Biochemist: The target is protein CMSS1, from the Solanaceae, possibly just one domain of it. Its sequence is: MGSGKEKKEKKALHLGPNKVKRKKQNLKKTKINSKSNENAKTKTKSKIKNSENSMVSFPTAAEQLKYFHEQYQSANRVQLSSLELESFTETCMLELNPDQAQSSSPLADHMKVAFGPSWKGSLCEKELDGKIDPGHPSLLVISLSALRSLDLLRELRPLTSECRAAKLFSKHMKVEEQASSLKNRVNIASGTPSRIKKLIDMEVLGLSRLAVIVLDMKADAKGYSLLTLPQVRDEFWDLYRNYFHQRVLEGALRICLYGEIPANIKRKKSIEDE

The starting design is a 66-residue minibinder: SAEEDLLQVLLFQRDIAMIQRQVREAGRGGSRGSRRAYELNVTRLRAIRARYRRYLAEIARRRRRR

Where is the site?

Structural biologist: It centres on the target's Arg77 to Ser81 loop and the helical residues flanking it, with Arg241 and Gln246 nearby. All structures and outcomes here are computed, not measured, so real binding may differ.

Biochemist: Substitutions are always in the binder. First, Thr43Trp, in helix 2, where threonine makes no steady target contact. Beneficial, detrimental or neutral?

Structural biologist: Detrimental, by prediction. Tryptophan packs on the target's Arg241 and His245, but binder Gln22 stops packing on Gln79 and binder Arg51 loses its salt bridge to Glu86. The bulky ring may shift the binder.

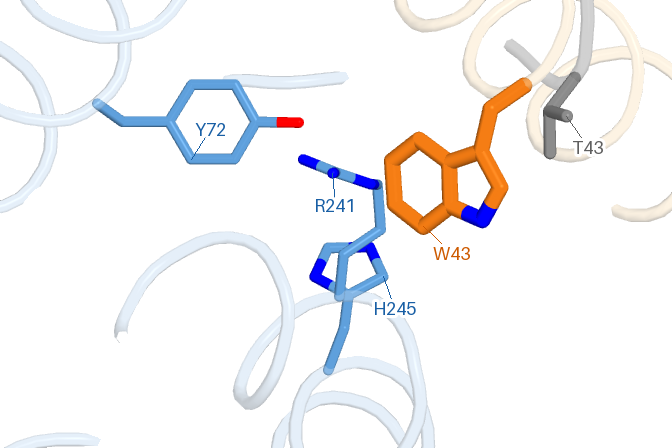
Thr43Trp near target Tyr72, Arg241 and His245, with the old side chain gray, the new one orange and target residues blue. Dashes in these pictures mark polar contacts in a single prediction; the text counts only contacts that most of the models share.

Biochemist: Arg51, also in helix 2, packs on target Leu83, hydrogen-bonds to its backbone and pairs with Glu86. Suppose I claim Arg51Tyr binds better.

Structural biologist: The prediction disagrees: it is far worse, with no reliable placement on the target. Tyrosine probably cannot reproduce arginine's flexible reach and positive charge.

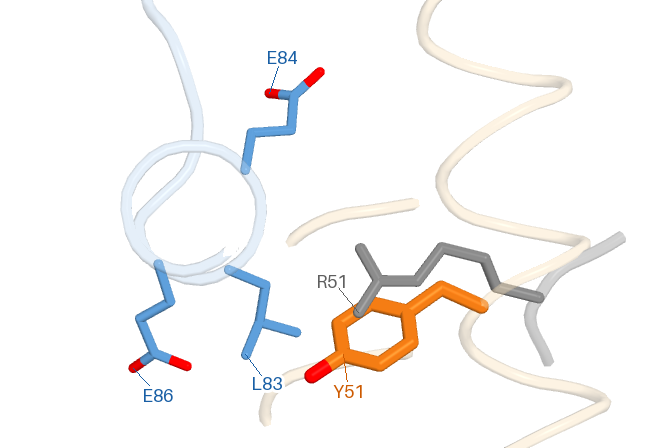
Arg51Tyr with target Leu83, Glu84 and Glu86.

Biochemist: Arg36Ile with Ile48Met, both in helix 2. Arg36 sits near target Arg241, and Ile48 packs on Leu83. Favourable or unfavourable?

Structural biologist: Predicted favourable, and this becomes the working design. Ile36 only grazes Arg241, while Met48 still packs on Leu83. Relieved charge repulsion or methionine's adaptable fit could be responsible.

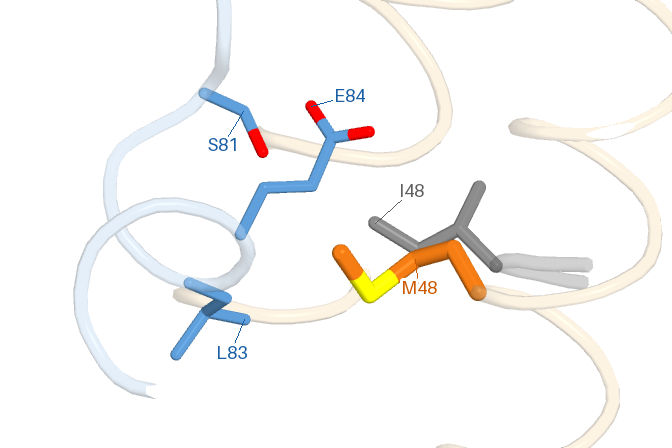
Ile48Met with target Ser81, Leu83 and Glu84.

Biochemist: Leu40, in helix 2, packs on the target's Asn76, Val78 and Arg241, and Met48 on Leu83. Does Leu40Phe with Met48Lys help or hurt?

Structural biologist: It is expected to hurt badly, leaving no dependable pose. The ring may fit poorly, or a charge may be unwelcome beside hydrophobic Leu83.

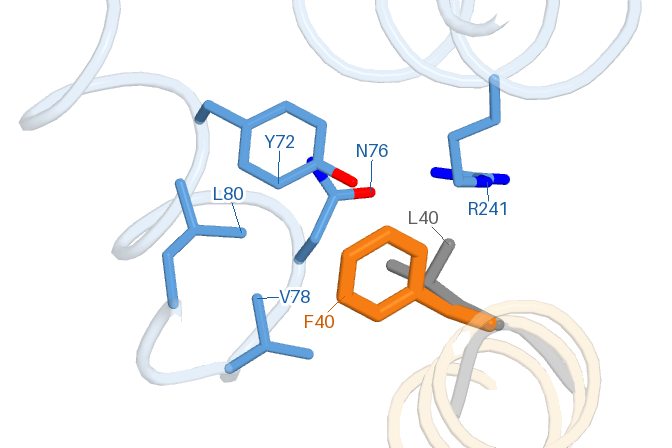
Leu40Phe, laid onto the earlier design's pose, with target Tyr72, Asn76, Val78, Leu80 and Arg241.

Biochemist: Ser31, in the binder's loop, brushes target Arg77, and Asn41, in helix 2, brushes Val78. How would you label Ser31Glu with Asn41Leu?

Structural biologist: Strongly detrimental in the prediction, with the binder's position uncertain. Such light contacts don't explain it.

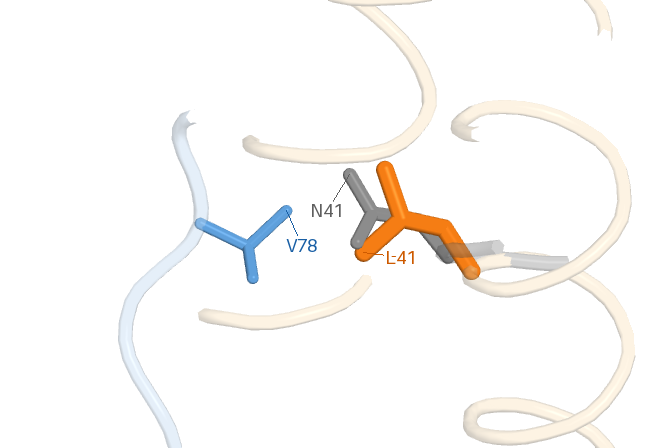
Asn41Leu with target Val78.

Biochemist: Asp15, in helix 1, hydrogen-bonds to target Ser81 and the backbone of Ser82 and Leu83, and packs on Ser81 and Leu83. Asp15Leu binds better: agree or disagree?

Structural biologist: Disagree; predicted binding is far worse, and no convincing complex forms. Aspartate likely caps the target's helix by accepting bonds from exposed backbone amides, which leucine's side chain cannot do.

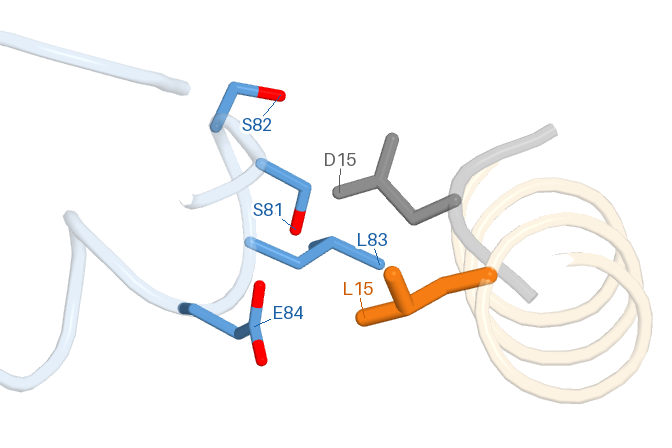
Asp15Leu with target Ser81, Ser82, Leu83 and Glu84.

Biochemist: In helix 1, Phe12 packs on target Leu83, and Met18 on Gln79 and Ser81. Is Phe12Met with Met18Asp favourable?

Structural biologist: Highly unfavourable, as modelled, with no trustworthy pose. Losing the ring or replacing methionine with a short acid could each spoil the packing.

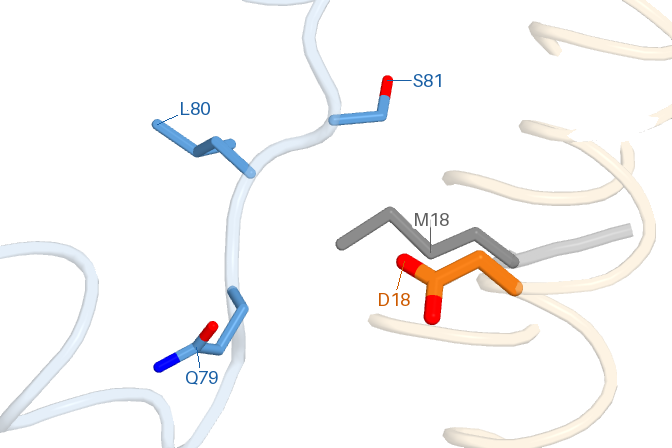
Met18Asp with target Gln79, Leu80 and Ser81.

Biochemist: Leu7, in helix 1, has no steady contact, and Gly33, in helix 2, skims target Arg77. Does Leu7Glu with Gly33Ser help or hurt?

Structural biologist: Neither, by prediction, so the working design stays. Glu7 makes no steady contact either. Ser33 hydrogen-bonds to Arg77, but an exposed bond may gain little over bonding to water.

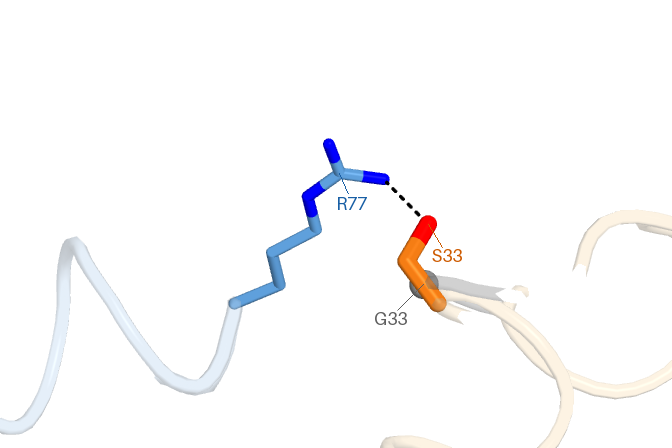
Gly33Ser with target Arg77.

Biochemist: Gln22, in helix 1, packs on target Gln79 and hydrogen-bonds to its backbone. Your label for Gln22Asp?

Structural biologist: Computed to be detrimental. Asp22 loses those contacts, probably because it is shorter and cannot donate a hydrogen bond. Binder Met18 also stops packing on Gln79, though Arg44 now packs on target Val78.

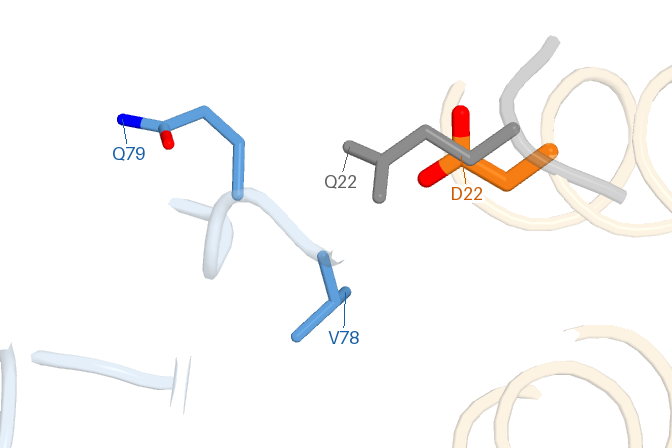
Gln22Asp with target Val78 and Gln79.

Biochemist: Ile36 lightly touches target Arg241, as Asn41 does Val78. Would you agree that Ile36Trp with Asn41Leu improves binding?

Structural biologist: No, it is predicted to be far worse, without a settled pose. Both variants containing Leu41 fare badly, which makes it a suspect, but neither isolates it.

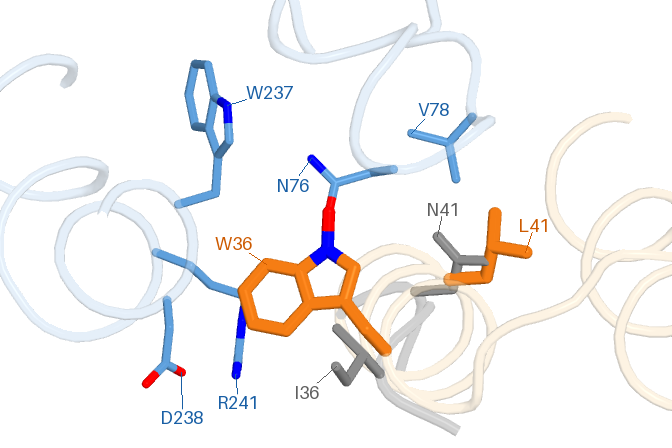
Ile36Trp and Asn41Leu with target Asn76, Val78, Trp237, Asp238 and Arg241.

Biochemist: Leu40Arg with Arg44His. Leu40 rests on the target's Asn76, Val78 and Arg241; Arg44, in helix 2, bonds to Gln79's backbone and forms a salt bridge with Glu84. Favourable or unfavourable?

Structural biologist: Very unfavourable in the prediction, which cannot place the binder reliably. Arg40 might repel target Arg241, and histidine, shorter and mostly neutral, probably cannot span Gln79 and Glu84.

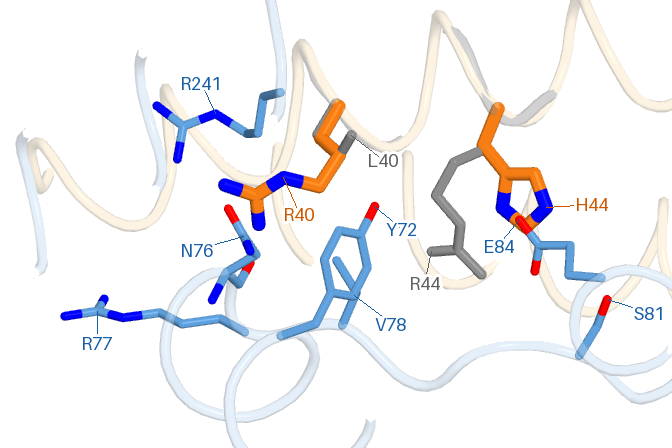
Arg44His and Leu40Arg, laid onto the earlier design's pose, with target Tyr72, Asn76, Arg77, Val78, Ser81, Glu84 and Arg241.

Biochemist: Ile19, in helix 1, just reaches the target's Ser81 and Glu84. Does Ile19Val help or hurt?

Structural biologist: It hurts predicted binding greatly. Val19 has no steady target contact, and binder Met48 stops packing on Leu83, while Arg44 picks up Val78. Isoleucine's extra carbon may brace the binder's helices, though the contacts hardly explain so large a drop.

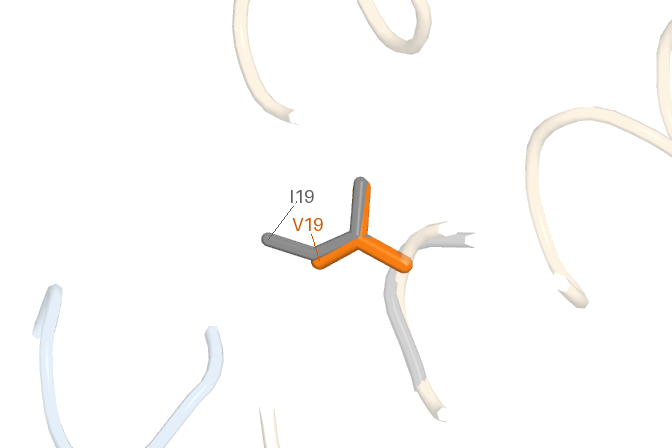
Ile19Val, with the old binder laid onto the new pose and no target residue close enough to draw.

Biochemist: Arg14, in helix 1, hydrogen-bonds to target Ser82. Arg51 holds Leu83 and, in the working design, bonds to Ser87. Which label fits Arg14Pro with Arg51Lys?

Structural biologist: Detrimental, computationally. Pro14 makes no steady contact, and Lys51 keeps Ser87 but releases Leu83. Proline may distort the helix, and lysine lacks arginine's broad bonding group; either could be responsible.

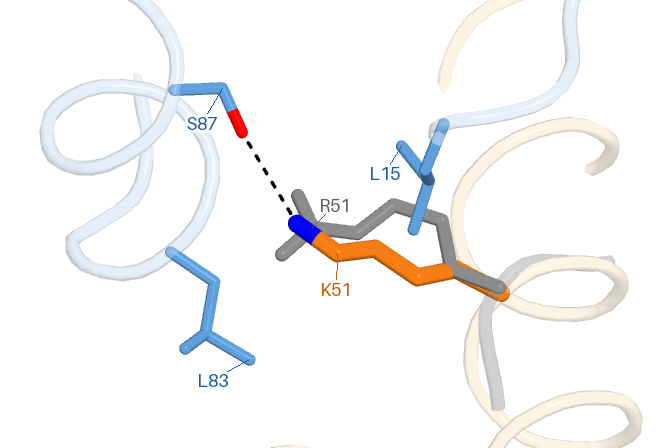
Arg51Lys, with the old binder laid onto the new pose, beside target Leu15, Leu83 and Ser87.

Biochemist: Now Leu40Phe alone, replacing the leucine against target Asn76, Val78 and Arg241. Say I claim it binds better.

Structural biologist: I disagree; it is modelled as far worse. Phe40 packs on Tyr72, Asn76, Trp237 and Arg241 but leaves Val78, which binder Arg44 now touches. Leucine's size and shape seem to suit this patch better, despite the ring's wider reach.

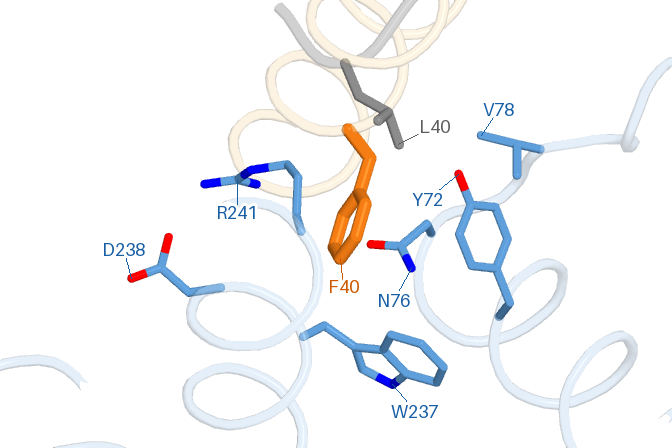
Leu40Phe with target Tyr72, Asn76, Val78, Trp237, Asp238 and Arg241.

Biochemist: Leu11, in helix 1, only grazes target Leu83 in the working design. Is Leu11Gln favourable or unfavourable?

Structural biologist: Favourable, by prediction, and it is carried forward. Gln11 packs on Leu83, although binder Arg14 loses its bond to Ser82. Glutamine may lay its methylenes against the leucine while keeping its polar tip in water.

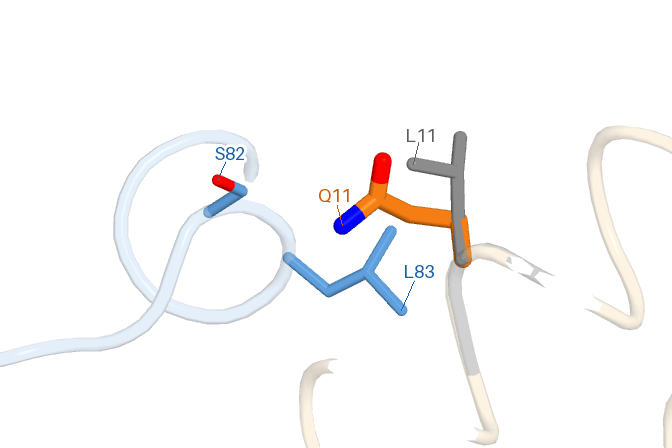
Leu11Gln, with the old binder laid onto the new pose, beside target Ser82 and Leu83.

Biochemist: Asp15 bonds to the target's Ser81 to Leu83 stretch, and Ala37, in helix 2, brushes Asn76 and Arg77. Does Asp15Phe with Ala37Gln help or hurt?

Structural biologist: It is expected to hurt severely, with no credible pose. Like leucine, phenylalanine cannot supply aspartate's hydrogen bonds, though Gln37 may contribute too.

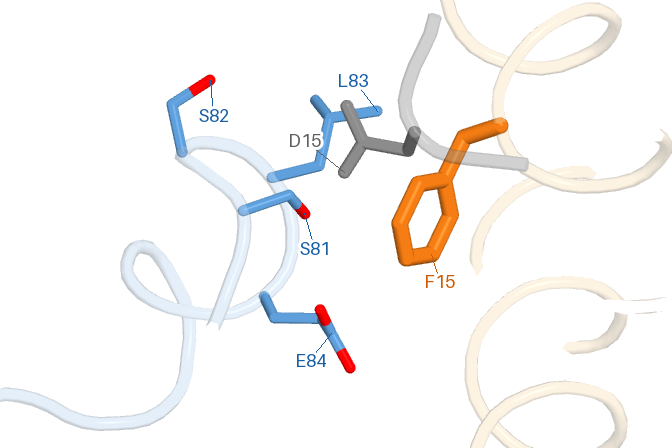
Asp15Phe with target Ser81, Ser82, Leu83 and Glu84.

Biochemist: Asn41 skims target Val78, and Ala47, in helix 2, has no steady contact. Your label for Asn41Ser with Ala47Lys?

Structural biologist: Predicted beneficial, giving a new working design. Ser41 still only skims Val78, Lys47 hydrogen-bonds to target Gln246, and binder Ala37 now packs on Arg77. Lysine's reach or serine's smallness may help; the effects can't be separated.

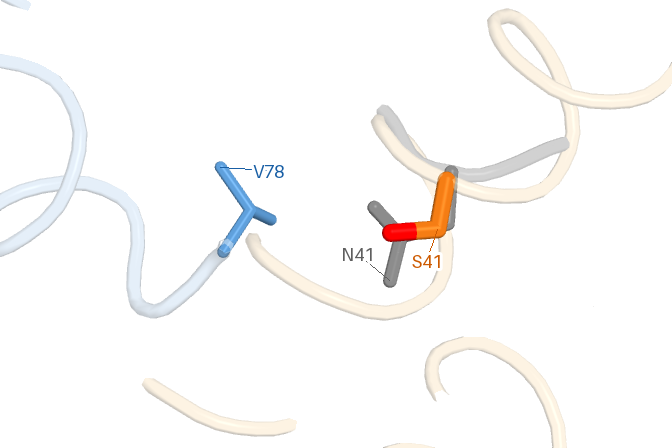
Asn41Ser with target Val78.

Biochemist: Gly33 brushes target Arg77, and Arg44 links Gln79's backbone with Glu84. Gly33Glu with Arg44Asn binds better: agree or disagree?

Structural biologist: Disagree; the prediction is far worse and the pose unresolved. Short, uncharged asparagine cannot make the salt bridge, a plausible cause, although neither variant changes Arg44 alone.

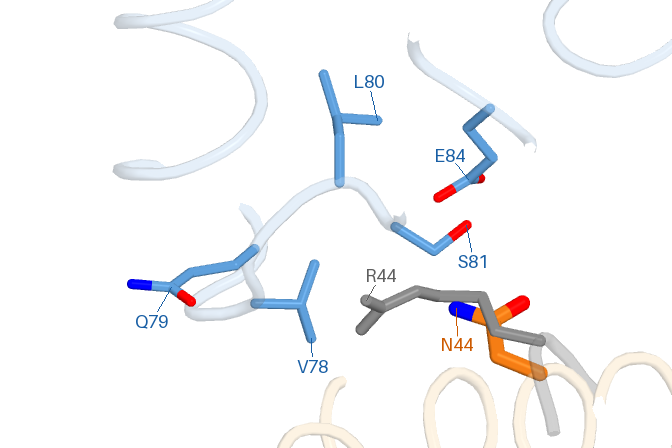
Arg44Asn with target Val78, Gln79, Leu80, Ser81 and Glu84.

Biochemist: Which design comes out best overall?

Structural biologist: The one carrying Leu11Gln, Arg36Ile, Asn41Ser, Ala47Lys and Ile48Met. Its interface is confidently modelled, and its predicted binding is far better than the start's: SAEEDLLQVLQFQRDIAMIQRQVREAGRGGSRGSRIAYELSVTRLRKMRARYRRYLAEIARRRRRR

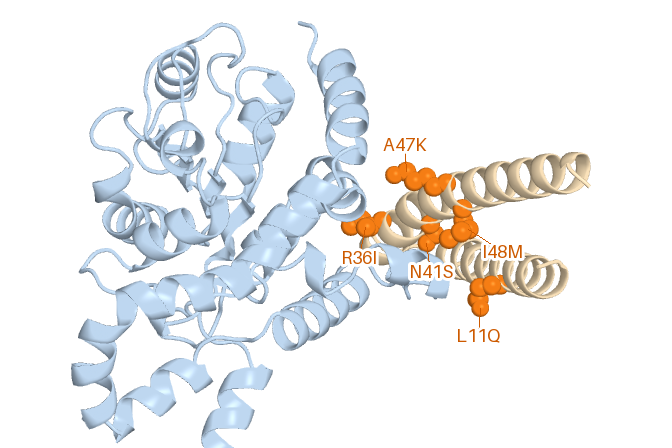
The final complex, with the target pale blue, the binder pale orange and side chains that differ from the start as orange spheres.

Biochemist: So what does this target want from a binder?

Structural biologist: The predictions favour polar side chains that grip its backbone: Asp15 at target Ser81 to Leu83, Gln22 at Gln79, Arg44 between Gln79 and Glu84, and Arg51 at Leu83. Around these, binder Gln11, Phe12 and Met48 pack on Leu83, Met18 lies on Gln79 and Ser81, and Leu40 covers Val78, with Ile19 apparently supporting the arrangement. An uncharged residue at 36, a small one at 41 and lysine at 47 are favoured too, though only as parts of paired substitutions.

They argue against hydrophobic replacements for Asp15, shorter side chains at 19 and 22, and aromatic rings at 40, 43 and 51. Added contacts do not make a better predicted binder when they displace the ones that hold the target's loop and Leu83.